# Designing a nanobody against a lipoprotein

The target is a lipoprotein, possibly a single domain of it: MKALPLILASGLLAACAGQPTEQTHYLEGEVFYLQRMALPPTATLSVSLQDVSLADAPAKELARQEGPVKGQVPLSFRLDYDPAKVQPNHRYAVSARIESEGRLMFISTEHHSVKLDGTDPRPLRIKVDPVR

The starting nanobody, numbered sequentially like the target, is: AVQLQASGGGFVQPGGSLRLSCAASGFFNHELYDGWFRQAPGKEREFVSSISYDGRTINYADSVKGRFTISRDNSKNTVYLQMNSLRAEDTATYYCAKLAYFRDKLEVLYWGQGTQVTVSS

The two are predicted to dock like this:
Amino acid sequence: MKALPLILASGLLAACAGQPTEQTHYLEGEVFYLQRMALPPTATLSVSLQDVSLADAPAKELARQEGPVKGQVPLSFRLDYDPAKVQPNHRYAVSARIESEGRLMFISTEHHSVKLDGTDPRPLRIKVDPVR
Amino acid sequence: AVQLQASGGGFVQPGGSLRLSCAASGFFNHELYDGWFRQAPGKEREFVSSISYDGRTINYADSVKGRFTISRDNSKNTVYLQMNSLRAEDTATYYCAKLAYFRDKLEVLYWGQGTQVTVSS
């Protein structure tokens, strides 16, 4: 049984032969646009999960994925979040941007609400609209 | 499809007041600001005011500070511009817009249709 790396010993071990008790909470989805155009290879995608409950306060970010695009739309993403930061009766949303070489190319304009309770679609479908 | 519908323009005497409204459809993103711009005949379109989604960050052009007030009602997805103490130089076509920060500057992403404001005696 010690054939598995006890990186478990890195504080993850919880009974080495037992079932993992760790829960991984994440959103999984795709960012897309409707225009028939290719992204340049220098494009980056940013996807953010935010608490949007308070209309009179800034949104609070729970998770973000940001980096170079891999290919063309639809662009896959995964947002891992801490379930302990999920509060009852709060509202959460996902937003996305695509930018390249100092220029904002696309931004999500619609509400993409999520519940963060295991019932969210997999994949999420996040439409972004062209700037201008 | 996203749309911005500005209304409330008209004719008013100097010193009078008008309230402009901009109703949005298809917009809900906490990163978006709402703004008002204006364009007088023969001049370039100029910034008037902006407001963040949460209402906490508000900017005004110097020429309108103290006379104009921007506000929003998120339940109606509508932004307002209350214009008081109007002057002849406020005569312009007024446009609402959606903006977002990019590289530390607010940039206009979408324009609404204009509404005419005319201030004359």

All structures and outcomes described here are computed predictions, not experimental measurements.

## 1. Positions 30, 31 and 102

Where does a variant with methionine in place of His30, tyrosine in place of Glu31 and aspartate in place of Phe102 stand against the baseline, the best design so far?

It is predicted to fall far behind, so the starting nanobody remains the baseline. There, His30 rests on the target's Val52 and Ala59, Glu31 forms a salt bridge with its Arg97, and Phe102 lies against its Glu99, Gly102, Arg103 and Leu104. The variant cannot be placed reliably on the target, and no single replacement can be blamed.

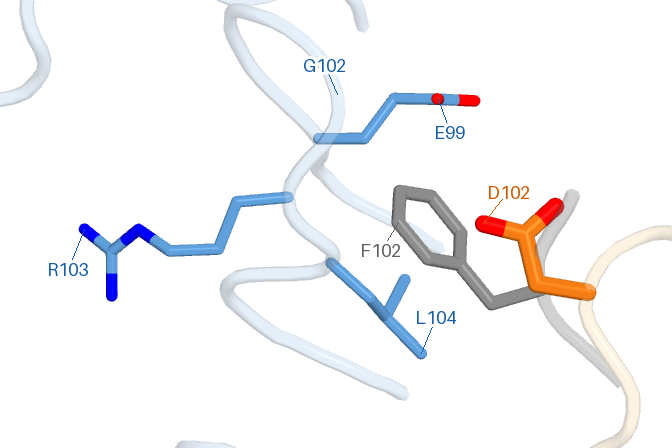
Aspartate (orange) in place of Phe102 (gray), overlaid on the baseline pose, with target residues Glu99, Gly102, Arg103 and Leu104 in blue. Dashes in these pictures mark polar contacts in a single prediction; the text goes by what most predictions agree on, which may be fewer bonds.

## 2. Position 102

True or false: leucine in place of Phe102 changes binding very little.

False; predicted binding deteriorates, and Phe102 stays. Leucine touches the same target residues as phenylalanine. Elsewhere, the binder gains contacts with the target's Gln50 and Glu110 but loses a backbone hydrogen bond to its Arg132. A flat ring may cover the patch around the target's Gly102 better than a branched chain.

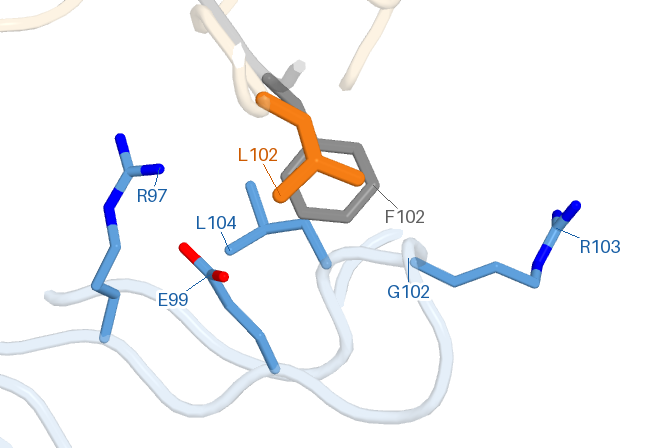
Leucine in place of Phe102, beside target residues Arg97, Glu99, Gly102, Arg103 and Leu104.

## 3. Position 102

Does a variant with lysine in place of Phe102 outperform the baseline?

No, it is predicted to underperform and is set aside. Lysine could in principle pair with the target's Glu99, but no dependable pose emerges to show this. A flexible, charged chain is probably a poor substitute for the ring that lies against the target's Gly102 and Leu104.

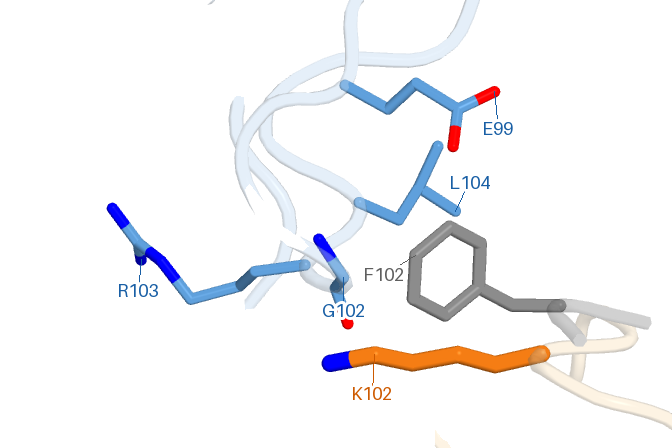
Lysine in place of Phe102, overlaid on the baseline pose, with target residues Glu99, Gly102, Arg103 and Leu104.

## 4. Position 34

Where does threonine in place of Asp34 leave the design relative to the baseline?

It comes out ahead in predicted binding and becomes the new baseline. Neither residue at this position in CDR1, the first binding loop, keeps steady contact with the target. Nearby, the binder gains hydrogen bonds from Phe27's backbone to the target's His111, from Asn29 to its Ser108 and from Glu31 to its Gln50, while those to the target's Pro130 and Arg132 disappear. The benefit seems indirect, perhaps arising from how the loop settles.

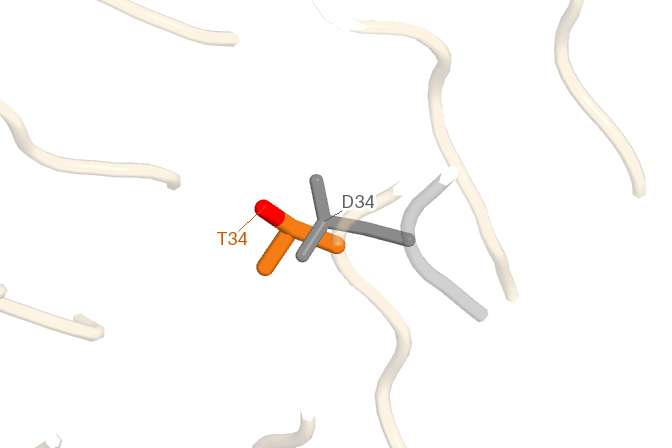
Threonine in place of Asp34, with no target residue near enough to draw.

## 5. Position 32

True or false: threonine in place of Leu32 makes little difference to binding.

False; modelled binding deteriorates sharply, so Leu32 is kept. In CDR1, leucine presses against the target's Thr109, whereas the shorter threonine only grazes its Ile107. Despite new contacts elsewhere, the binder's Phe27 and Asn29 lose their backbone hydrogen bonds with the target's His111 and Thr109. Leucine's nonpolar bulk may brace the loop for that pairing.

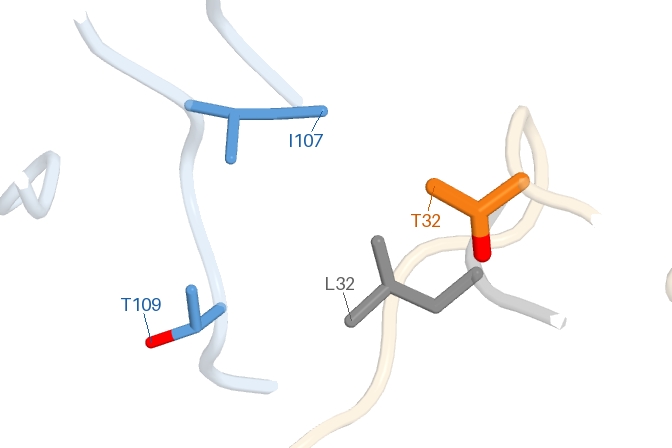
Threonine in place of Leu32, near target residues Ile107 and Thr109.

## 6. Position 102

Does tyrosine in place of Phe102 give better binding than the baseline?

No, the two are predicted to perform alike, and phenylalanine stays. Tyrosine preserves the ring's packing and adds a hydrogen bond to the target's Glu99. The aromatic ring appears to be what matters, while the extra bond may only repay the cost of drawing a hydroxyl out of water.

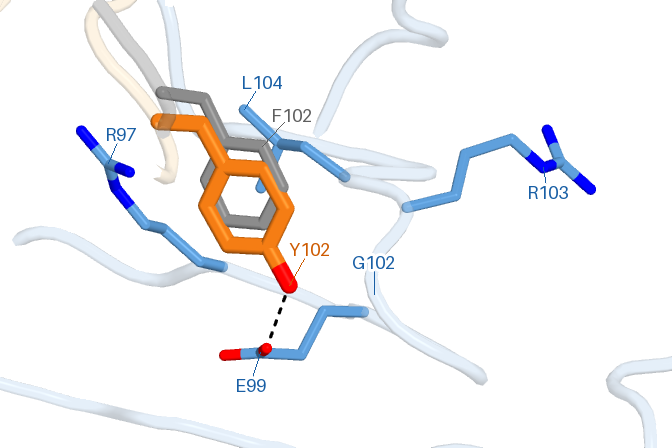
Tyrosine in place of Phe102, with target residues Arg97, Glu99, Gly102, Arg103 and Leu104.

## 7. Position 54

How does a variant with serine in place of Asp54 compare with the baseline?

Its predicted binding is level, and it is not carried forward. In CDR2, aspartate leans on the target's Ala57, while serine touches both Ala57 and Asp56. The binder's Arg103 also gains a salt bridge to the target's Glu99. Removing a negative charge near the target's Asp56 brings no clear benefit, suggesting that either small polar residue will do.

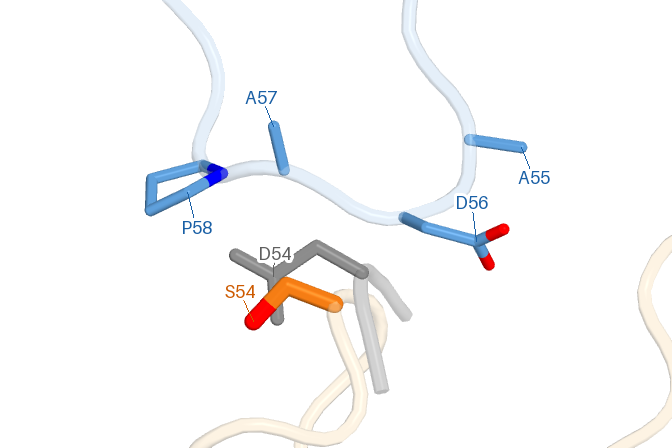
Serine in place of Asp54, beside target residues Ala55, Asp56, Ala57 and Pro58.

## 8. Position 100

True or false: valine in place of Ala100 leaves binding much as it is.

False; computed binding improves, and this variant becomes the baseline. Alanine, in CDR3, only brushes the target's Leu104 and Ile107, whereas valine packs against that leucine. Its added methyl groups plausibly fill a small gap beside this hydrophobic surface.

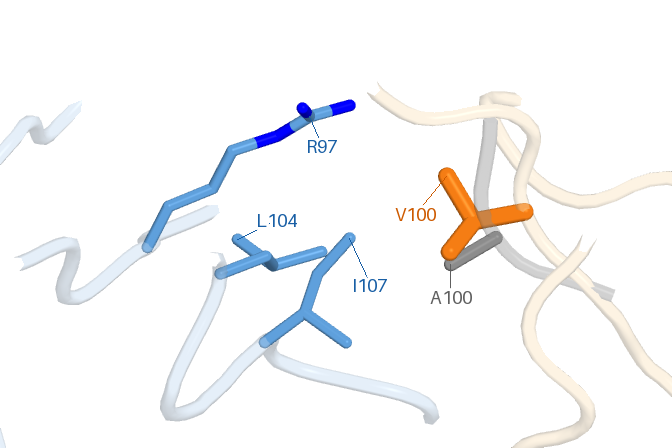
Valine in place of Ala100, with target residues Arg97, Leu104 and Ile107.

## 9. Position 105

Does a variant with glutamate in place of Lys105 outdo the baseline?

No, they are expected to bind about equally, so Lys105 remains. Neither side chain at this CDR3 position engages the target consistently, which probably explains why reversing the charge matters so little. The binder's Val2 and His30 lose contact with the target's Glu110 and His111 at no evident cost.

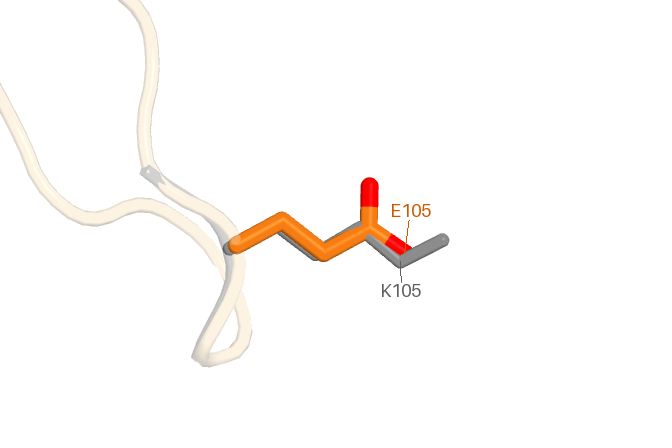
Glutamate in place of Lys105, with no target residue close enough to show.

## 10. Positions 33, 58 and 107

Where does the design stand with serine in place of Tyr33, threonine in place of Ile58 and isoleucine in place of Glu107?

It is predicted to move ahead, and all three replacements enter the baseline. Binder positions 33 and 58 make no lasting target contact before or after. At binder position 107, glutamate touches the target's Val131, and isoleucine also reaches its Leu104. Meanwhile, the binder's His30 and Leu109 let go of the target's His111 and Val131. Isoleucine seems suited to its nonpolar neighbours, but no variant isolates its contribution.

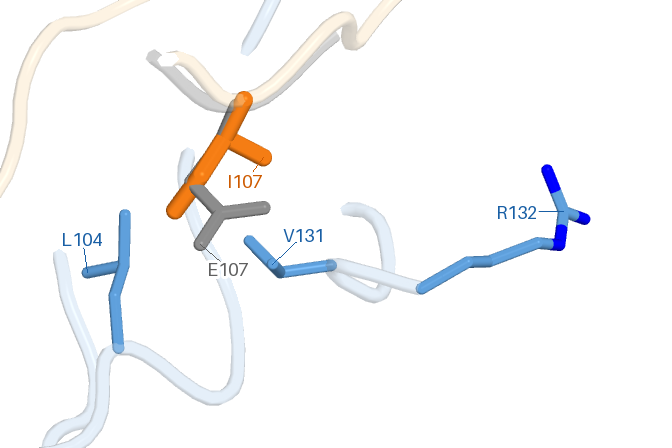
Isoleucine in place of Glu107, near target residues Leu104, Val131 and Arg132.

## 11. Positions 27, 28 and 32

True or false: binding changes very little with threonine in place of Phe27, lysine in place of Phe28 and glutamine in place of Leu32.

False; predicted binding is far worse, and the baseline holds. Before the change, Phe27 packs against the target's His111 and pairs with its backbone, Phe28 skims target residues Thr109 to His111, and Leu32 rests on that Thr109. The variant yields no trustworthy pose. Removing so much hydrophobic bulk may unsettle CDR1, though the replacements cannot be judged separately here.

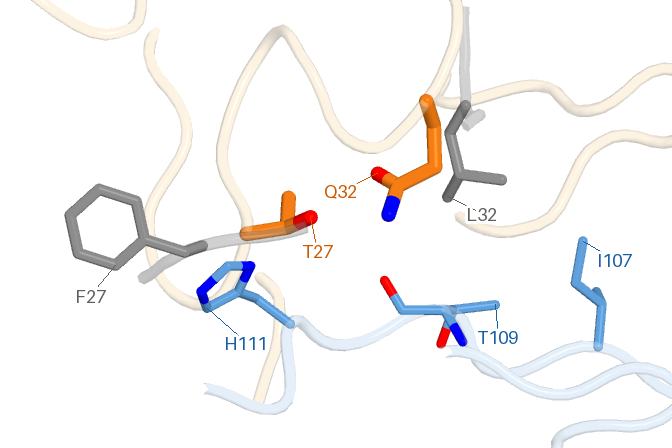
Glutamine in place of Leu32 and threonine in place of Phe27, overlaid on the baseline pose, with target residues Ile107, Thr109 and His111.

## 12. Position 28

Does a variant with tyrosine in place of Phe28 outperform the baseline?

No, it is predicted to underperform by a wide margin and is dropped. Where phenylalanine makes only glancing contact, tyrosine packs against the target's Glu110 and His111 and forms a backbone hydrogen bond with its Thr109. However, the binder's Phe27 loses its hold on the target's His111, and Asn29 loses a hydrogen bond to the target's Ser108. The added hydroxyl may shift the loop at these neighbours' expense.

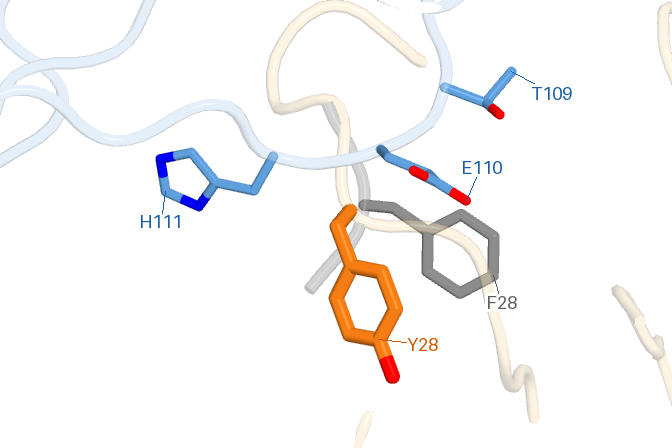
Tyrosine in place of Phe28, beside target residues Thr109, Glu110 and His111.

## 13. Position 29

Where does a variant with serine in place of Asn29 stand relative to the baseline?

It draws level in modelled binding, and Asn29 is retained. Serine keeps the packing and backbone pairing with the target's Thr109 but lacks asparagine's hydrogen bonds to its Ser108. Those bonds may be dispensable, or offset as other contacts shift, including new packing of the binder's Glu31 against the target's Ser95.

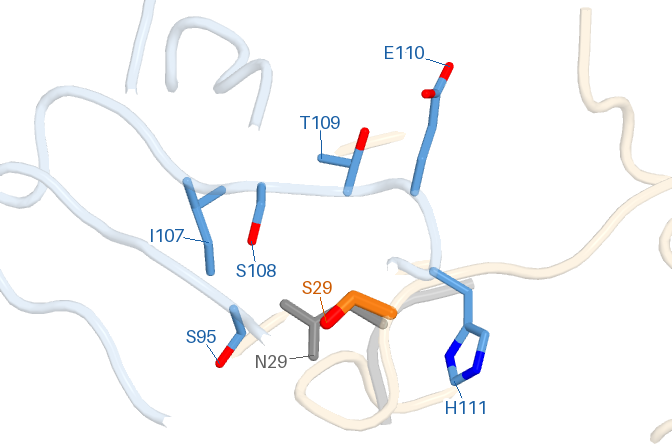
Serine in place of Asn29, with target residues Ser95 and Ile107 through His111.

## 14. Position 29

True or false: leucine in place of Asn29 hardly alters binding.

False; computed binding deteriorates greatly, and the baseline is unchanged. Like serine, leucine keeps the contacts with the target's Thr109 and gives up those with Ser108, so that loss alone is an unlikely cause. Here the binder's Glu31 also loses its salt bridge to the target's Arg97 and its hydrogen bond to Ser95, and binder Phe27 stops packing against target His111. A bulkier, nonpolar side chain probably disturbs this polar neighbourhood.

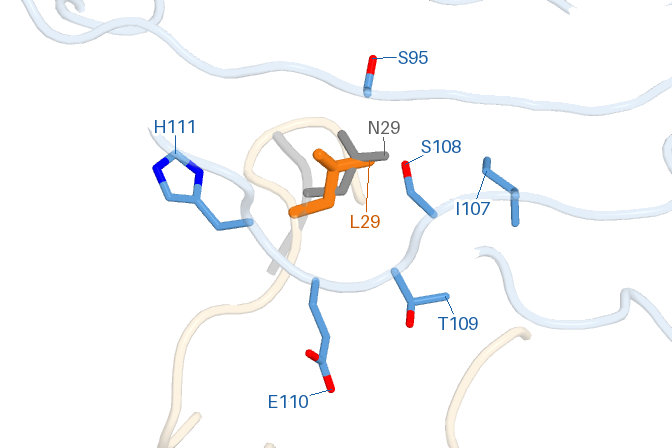
Leucine in place of Asn29, with target residues Ser95 and Ile107 through His111.

## 15. Position 28

Does glutamine in place of Phe28 improve on the baseline?

No, it is predicted to bind far less well, so Phe28 stays. Glutamine trades phenylalanine's light touch for hydrogen bonds with the target's Thr109 backbone and His111. Although further contacts appear elsewhere, the binder's Phe27 loses its packing and backbone bond to that histidine, just as with tyrosine. This suggests that Phe28 matters mainly for positioning the loop.

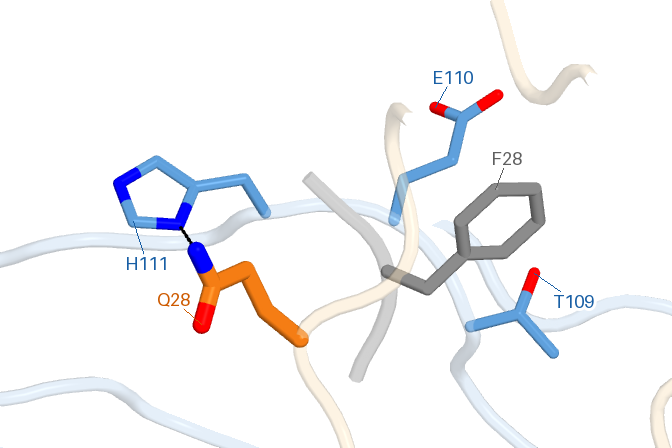
Glutamine in place of Phe28, near target residues Thr109, Glu110 and His111.

## Which design comes out best?

The variant from trial 10 does, with predicted binding far better than the starting nanobody's. It carries serine in place of Tyr33, threonine in place of Asp34, threonine in place of Ile58, valine in place of Ala100 and isoleucine in place of Glu107.

Its sequence is: AVQLQASGGGFVQPGGSLRLSCAASGFFNHELSTGWFRQAPGKEREFVSSISYDGRTTNYADSVKGRFTISRDNSKNTVYLQMNSLRAEDTATYYCAKLVYFRDKLIVLYWGQGTQVTVSS

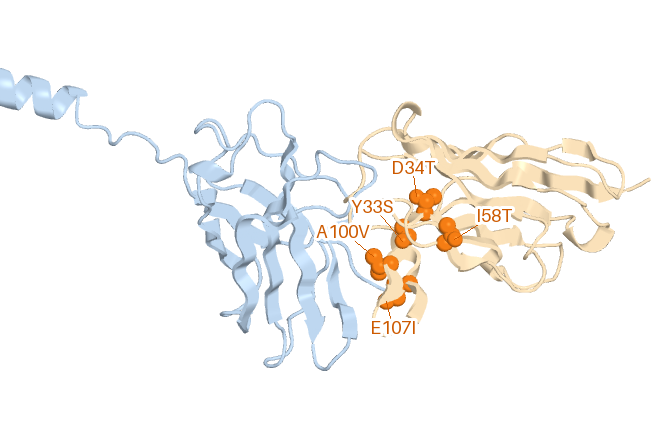
The final complex, with the target pale blue, the binder pale orange and side chains that differ from the start as orange spheres.

## What does this target want from a binder?

The predictions favor a CDR1 whose backbone pairs with the target's Thr109 and His111. On the binder, that means keeping Phe27 against the histidine, phenylalanine at 28, a small polar residue such as asparagine or serine at 29, and leucine at 32. Threonine is preferred over aspartate at 34, apparently indirectly. Glu31's salt bridge to the target's Arg97 also looks worth preserving, though neither Glu31 nor Phe27 is tested alone.

In CDR3, they favor hydrophobic packing around the target's Leu104: an aromatic ring at binder position 102, valine at 100 and, less certainly, isoleucine at 107. Binder positions 54 and 105 tolerate the replacements tried.

They argue against leucine or lysine at binder position 102, leucine at 29, threonine at 32, and tyrosine or glutamine at 28, where new contacts come with the loss of Phe27's grip on the target's His111.